A loop tryptophan, together with several phenylalanines and the leucines of a helical stretch, gives the binding site on this target a largely nonpolar surface. The target is a RatA family toxin of a type II toxin-antitoxin system from Alphaproteobacteria.

Target sequence: MPRLSKQLVIEHRADEVFDLVADIKRYPEFIKWIRTMKVSGEREEDGVRKYRGEVDVGFKGFSERFATDIAADDENRTVEVSLARGPFKKLQNRWKMSPDGELGTVVDFFIDYEFRNPVLSLLAKANTTLAVNKIMKSFIDEADRRYGERRT

Starting minibinder, 65 residues: KIKFLNDDDSSEEGQKRKIPEVLPVQEKMIAILEAMERKSGGKLPRETRTILTITGVFYAILTSN

The two are predicted to dock like this:
């Protein structure tokens, strides 16, 4: 069952990276396999923004829908994602953005998930590390597009 | 430039596969499932359609630049 933690440096400000990760309604703009994202239930509890994302992922003419619950904490710059509905037994994802100087961010990323279907569980075991690396590249490319390239 | 500070995969499957080794299997799975979908007239069982879709999403992720 895939469970992994990664730490990486993104050469953009921590508030910018946090805003990018939390702004799930725009994910279809830069993550090719996410077709739609509908955000609902937006509220604030104890300084933490909470909302639900209904995600439609796709391949060719096929699609699969699931839903996640998001807690975005602006003060601590964390985004926590949990399962609401879908083909998973469990899904937990966590992002923490910490400043790396004035212009960079250390991102702590965690994911732990399991599909209900055993064929998909096997695929997940084989592919998750590489898939996460590709997904991180999508976020970095979008940060460059939104906030400008910052390469030294 | 992307810098990874650590790569913590402590599962028993910590040894990773090379992309070329997994893609041919996924391509065959997708082709078989697409053929089944065509034969069924677009009426695959839901569980089989879920497998096709998610296998395809992993394939699309892994083949992206």
């Amino acid at each position: 069952m895939p469970r992994l933690s990664k730490q990486l440096v993104i050469e953009h400000r921590a508030d910018e990276v946090f805003d990018l990760v939390a702004d799930i309604k725009r994910y279809p703009e830069f993550i090719k396999w996410i077709r739609t994202m509908k955000v609902s239930g937006e509220r604030e509890e104890d300084g933490v923004r909470k909302y639900r994302g209904e995600v439609d992922v796709g391949f060719k003419g096929f699609s699969e829908r699931f839903a996640t619950d998001i807690a975005a904490d602006d003060e601590n710059r964390t985004v926590e994602v949990s399962l609401a509905r879908g083909p998973f037994k469990k899904l937990q994802n966590r992002w923490k953005m910490s400043p790396d100087g004035e212009l960079g961010t250390v991102v702590d990323f965690f994911i732990d998930y399991e599909f209900r279907n055993p064929v998909l569980s096997l695929l997940a075991k084989a592919n998750t590390t590489l898939a996460v690396n590709k997904i991180m590249k999508s976020f970095i490319d979008e940060a460059d597009r939104r906030y400008g390239e910052r390469r030294t | 430039k992307i810098k990874f500070l650590n790569d913590d995969d402590s599962s028993e499957e910590g040894q990773k596969r090379k992309i070329p080794e997994v893609l041919p299997v996924q391509e065959k799975m997708i082709a078989i499932l697409e053929a089944m979908e065509r034969k069924s007239g677009g009426k695959l069982p839901r569980e089989t359609r879920t497998i096709l879709t998610i296998t395809g999403v992993f394939y699309a992720i892994l083949t992206s630049n």

All complexes described here are computed models, and the binding outcomes are predicted from them, not measured.

The binder's N-terminal loop forms backbone hydrogen bonds with target Gln7 and Val9. Helix 1 runs past target Leu130, Asn127 and Phe59, while helix 2 lies against target Trp33, Phe62, Phe115 and Leu120. Each candidate is made from the best design so far, called the parent.

## Lys39Arg

Lys39Arg leaves predicted binding essentially unchanged. Neither side chain keeps a steady contact with the target from this helix 1 position, and both are positively charged. The starting design remains the parent.

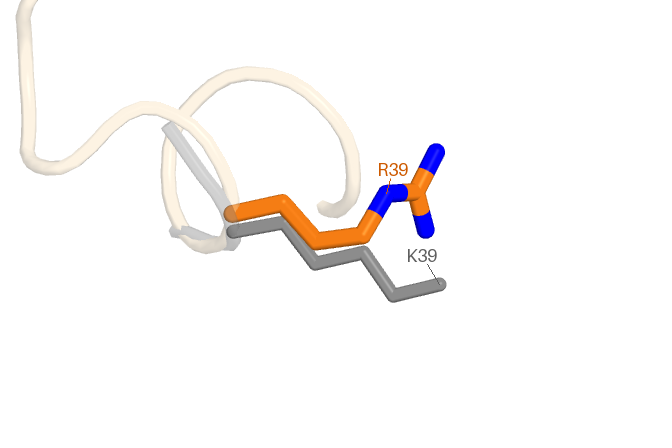
Lys39Arg, with the old side chain gray and the new one orange; target residues, blue in close-ups, are too distant to appear here. Here and below, any dashes link polar atoms that lie close in one sampled model; a bond that most other predictions lack is treated as absent in the text.

## Glu21Lys

Glu21Lys is expected to make little difference. The charge reversal falls on a helix 1 position that does not engage the target in either model. Binder Ile19 loses contact with target Leu130 at no evident cost, and the parent stays.

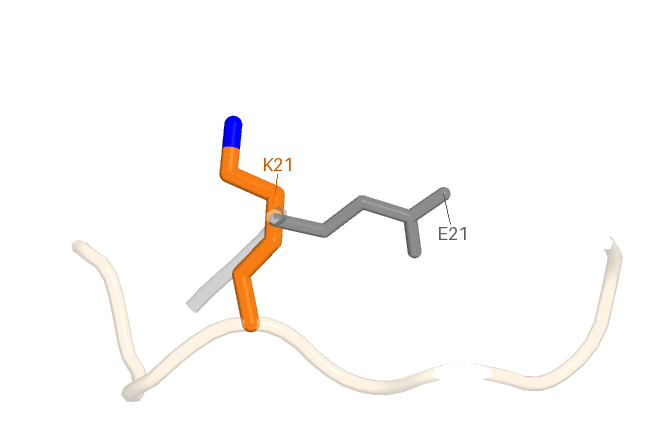
Glu21Lys, with the old binder overlaid on the new pose and no target residue near enough to draw.

## Lys16Thr/Gly56Ser

With Lys16Thr/Gly56Ser, predicted binding is weaker. Binder position 16 has no lasting target contact before or after. In helix 2, Gly56 only grazes target Phe59, whereas serine rests against it, and the ring trades its contact with binder Ile30 for one with Ala60. The added side chain may disturb how Phe59 sits between the helices, but the mutations are not separated. Neither is kept.

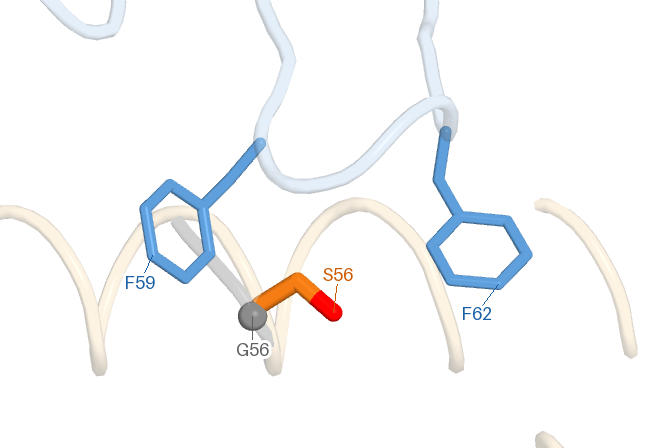
Gly56Ser beside target Phe59 and Phe62.

## Ile54Asn

Ile54Asn brings a large predicted loss. In the parent, this helix 2 isoleucine nestles against target Glu64, Phe115 and Leu120. The candidate cannot be placed reliably on the target, so its contacts are unknown. A polar amide is probably a poor substitute for hydrocarbon beside phenylalanine and leucine, and the mutation is dropped.

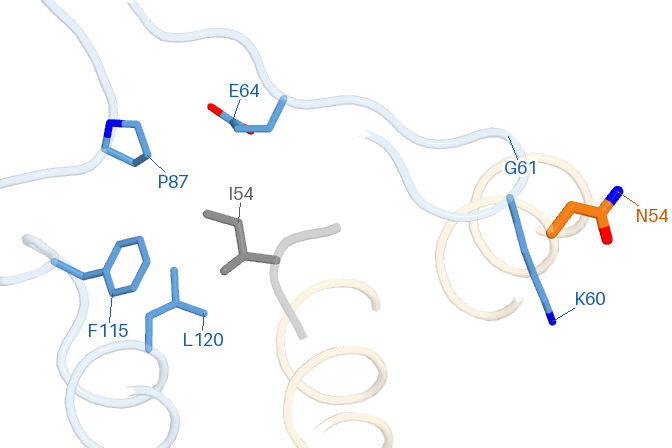
Ile54Asn overlaid on the parent's pose, with target residues including Glu64, Pro87, Phe115 and Leu120.

## Ile54Tyr

Predicted binding with Ile54Tyr is about level with the parent's. Tyrosine retains the contacts with target Glu64, Phe115 and Leu120 and also reaches target Val57 and Pro87. Taken with the asparagine result, this suggests that the position needs substantial nonpolar surface and has room for a ring, without profiting from it. Isoleucine stays.

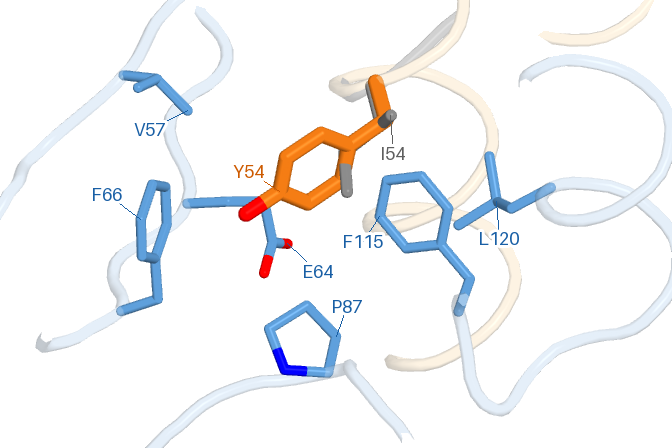
Ile54Tyr among target Val57, Glu64, Phe66, Pro87, Phe115 and Leu120.

## Arg17Lys

Arg17Lys gives a predicted gain. The helix 1 arginine brushes target Leu130, while lysine has no steady partner. Elsewhere, binder Val22 now meets Leu130 and binder Phe4 meets target Asn133, although binder Leu62 leaves target Asn127. The benefit may therefore be indirect, arising from how the binder settles against the target helix. This candidate becomes the parent.

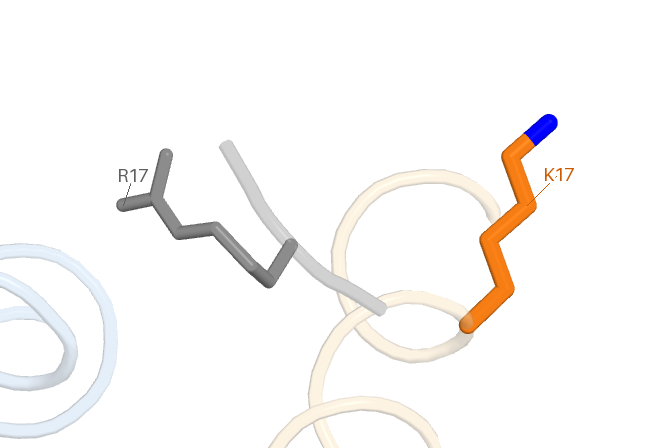
Arg17Lys, with the old binder superimposed on the new pose and no target residue within drawing range.

## Leu5Phe/Leu52Val

Leu5Phe/Leu52Val is expected to hurt binding severely. Binder Leu5 makes a backbone hydrogen bond with target Gln7 and lies against Gln7 and Val9, whereas phenylalanine only skims target Lys6 and Gln7. Valine at binder position 52 still touches target Phe62. The pose shifts, and despite new contacts along the helices, binder Ile2, Phe4 and Val22 lose target Lys137, Asn133 and Leu130, respectively. Disrupted strand pairing is a plausible cause, though neither mutation is tested alone. Both are discarded.

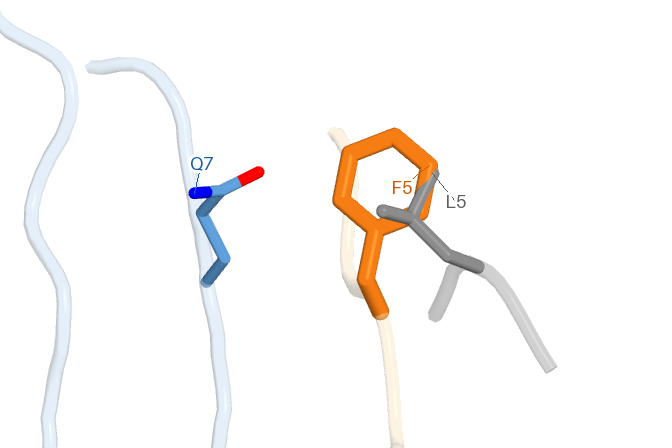
Leu5Phe near target Gln7, with the old binder overlaid on the new pose.

## Leu62Tyr

Predicted binding is much weaker with Leu62Tyr. Near the end of helix 2, leucine fits against target Leu130 and Ala131, but tyrosine retains only Leu130. The N-terminal loop also loses contacts, from binder Ile2 to target Lys137 and Ile140 and from binder Phe4 to target Lys6. The long, flat ring seems ill suited to the space next to Ala131, and leucine is retained.

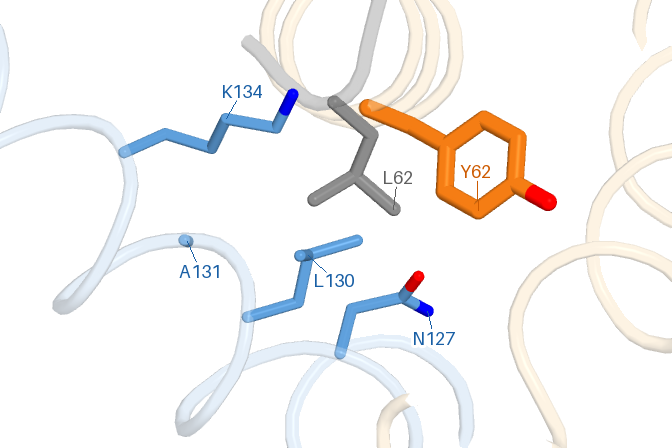
Leu62Tyr with target Asn127, Leu130, Ala131 and Lys134.

## Gly56Phe

Gly56Phe produces a large predicted loss. The new ring lies against target Phe59, which glycine scarcely reaches, and some contacts form elsewhere. However, binder Ile19 and Val22 both part from target Leu130, and binder Phe4 from target Asn133. Bulk here probably alters the seating of the binder, a reading consistent with the earlier serine candidate. Glycine stays.

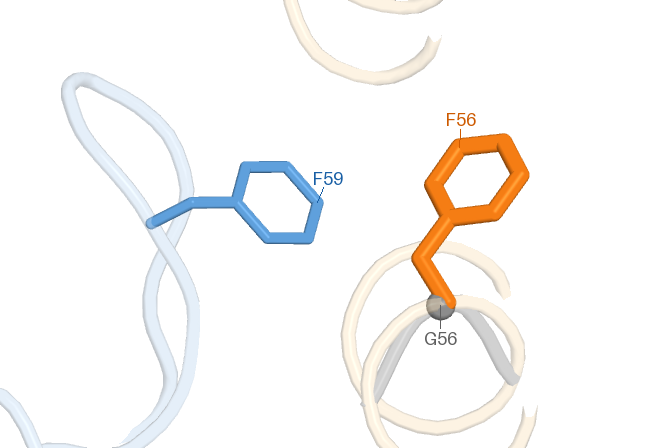
Gly56Phe next to target Phe59.

## Ile30Val/Val57Arg

For Ile30Val/Val57Arg, predicted binding is far weaker. In the parent, binder Ile30 touches target Phe59, and binder Val57 sits against the target's Trp33, Val57 and Gly58. The candidate has no dependable modelled pose. Forcing a long, charged arginine into a nonpolar site is the likelier cause, but shortening Ile30 may contribute. The pair is not carried forward.

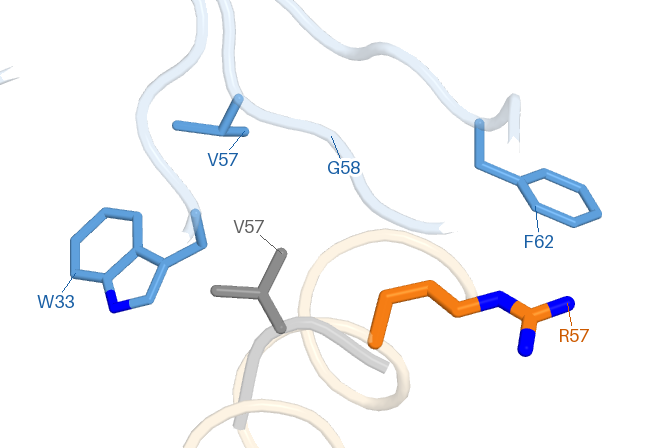
Binder mutation Val57Arg with the target's Trp33, Val57, Gly58 and Phe62.

## Ile19Met

Ile19Met is expected to hurt. Methionine preserves this position's contact with target Leu130, but binder Val22 loses that same partner and binder Ile51 loses target Val119. New contacts with target Leu123 and Asn127 apparently do not compensate. The branched, less flexible isoleucine may hold helix 1 in place better, and it is kept.

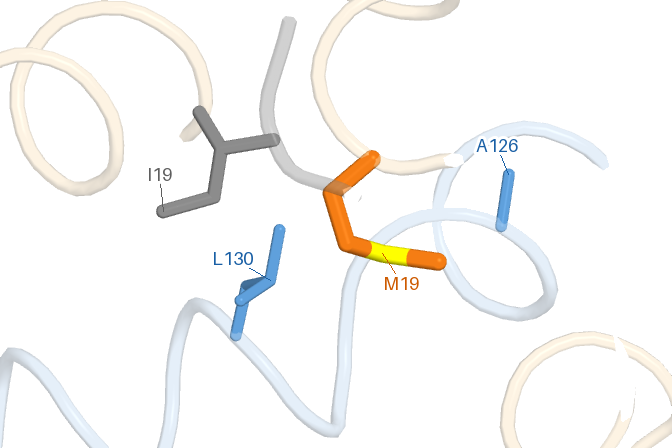
Ile19Met near target Ala126 and Leu130, with the old binder superimposed on the new pose.

## Met29Trp

A large predicted loss follows from Met29Trp. Methionine lightly touches target Val119 and Leu123, while tryptophan finds no stable target contact. Binder Ile19 and Val22 come away from target Leu130, and the hydrogen bond from binder Gln26 to target Asn127 disappears. The bulky indole may displace helix 1 without adding an interaction of its own. The parent is unchanged.

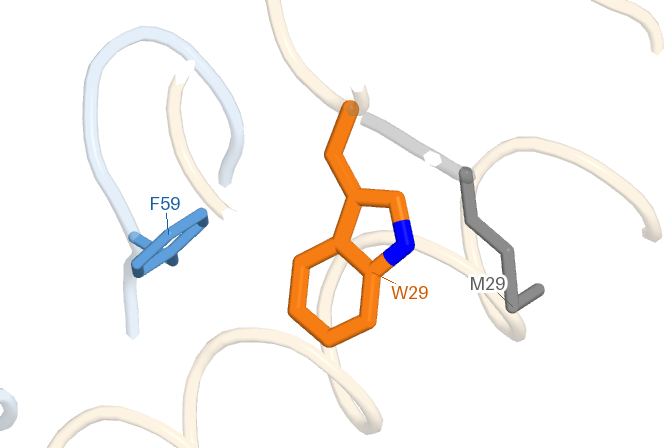
Met29Trp with target Phe59, the old binder overlaid on the new pose.

## Val22His

Val22His weakens predicted binding. Valine leans on target Leu130, whereas histidine meets target Ala126 instead. Binder Ile61 also loses target Ile135, although contacts appear elsewhere. A compact aliphatic side chain probably matches Leu130 better than a polar ring does, and valine remains.

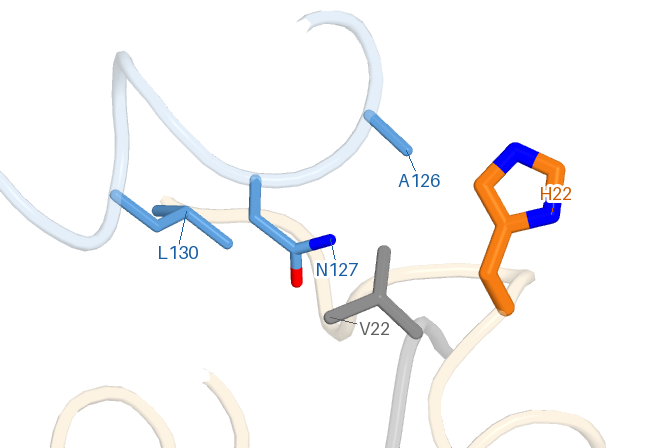
Val22His alongside target Ala126, Asn127 and Leu130.

## Pro20Lys

With Pro20Lys, predicted binding is stronger. Neither residue holds a contact with the target, so the contacts do not explain the gain. Proline lacks the backbone NH used in helical hydrogen bonds, and replacing it may steady helix 1 near binder Ile19 and Val22. The mutation joins Arg17Lys in the parent.

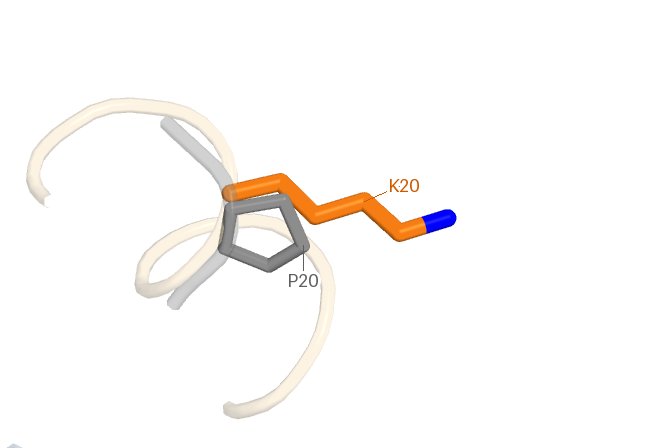
Pro20Lys, with no target residue close enough to show.

## Glu34Leu

Glu34Leu has a roughly neutral predicted effect. Glutamate forms a salt bridge with target Lys60, and leucine replaces it with nonpolar contacts to Lys60 and target Phe62. The two kinds of interaction appear to be worth about the same here. The parent keeps glutamate.

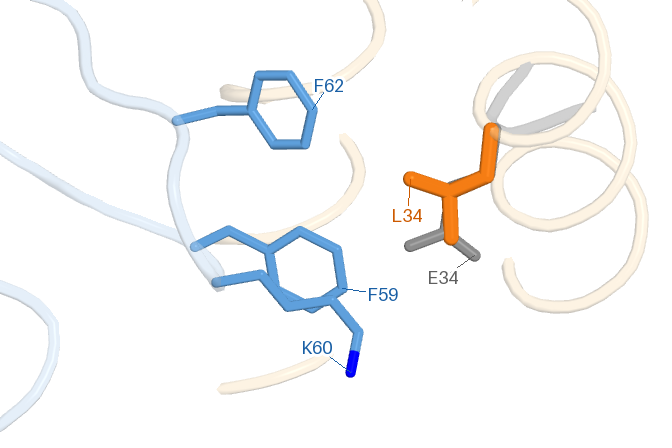
Glu34Leu beside target Phe59, Lys60 and Phe62.

## Gln26Leu/Lys39Arg

Gln26Leu/Lys39Arg is expected to help. Binder position 26 gives up its hydrogen bond to target Asn127 for glancing contacts with target Leu123 and Asn127, while position 39 still has no steady partner. Binder Asn6 gains contact with target Lys6, and binder Glu47 loses its hydrogen bond and contact with target Asn117.

Lys39Arg alone is neutral in the starting design, which points toward Gln26Leu, although that mutation is not tested by itself. Leucine may suit the nonpolar surroundings of Leu123, but such light contacts do not fully explain the result. Both mutations are carried forward.

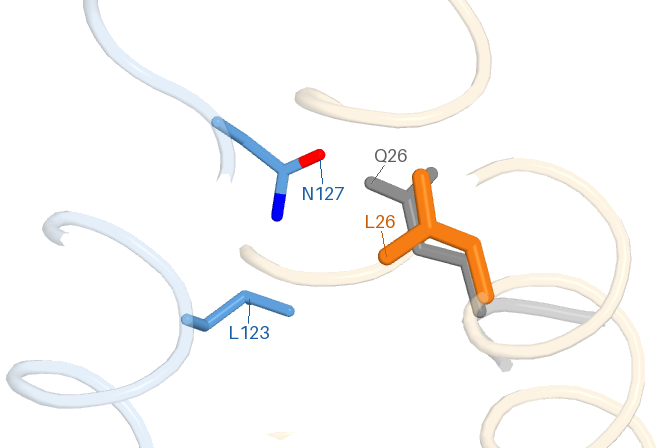
Gln26Leu near target Leu123 and Asn127.

## The resulting design

The best design overall is Arg17Lys/Pro20Lys/Gln26Leu/Lys39Arg. Its predicted binding is far stronger than that of the starting design, and its interface is modelled with confidence.

Final sequence: KIKFLNDDDSSEEGQKKKIKEVLPVLEKMIAILEAMERRSGGKLPRETRTILTITGVFYAILTSN

All four mutations lie in helix 1, and none makes a close target contact. Other residues of that helix do: Gln15, Lys18, Ile19 and Val22 gather around target Leu130, Gln15 hydrogen bonds to target Asn133 and the Leu130 backbone, and Met29 rests on target Leu123.

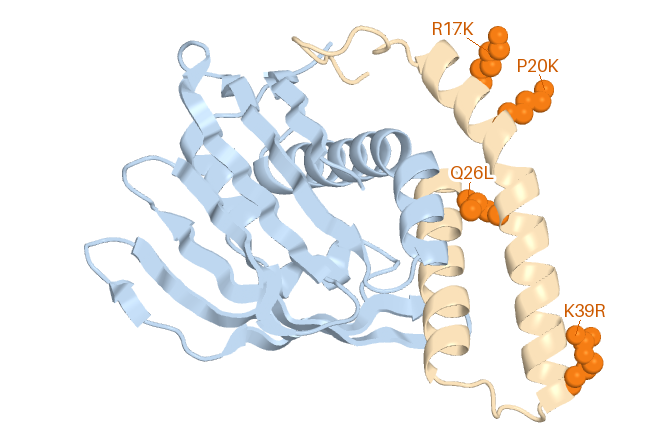
The final complex, with the target pale blue, the binder pale orange and side chains that differ from the start as orange spheres.

## What the target wants

The predictions favor a largely nonpolar face on binder helix 2. Ile54 meets target Phe115 and Leu120, binder Val57 and Ile61 meet target Trp33, and binder Phe58 and Leu62 meet target Ala131. Position 54 accepts isoleucine or tyrosine but not asparagine, and position 62 prefers leucine to tyrosine. Glycine fares best among the residues tried at 56, and a charge at 57 is probably best avoided.

In helix 1, the models favor branched aliphatic residues at 19 and 22 against target Leu130, methionine over tryptophan at 29, lysine at 17 and 20, and probably leucine at 26. Position 34 can face target Lys60 with either glutamate or leucine. The N-terminal loop appears best left paired with the target strand at Gln7 and Val9, with leucine at binder position 5. Added aromatic bulk gives no predicted gain anywhere it is tried, and it often comes with lost contacts elsewhere in the interface.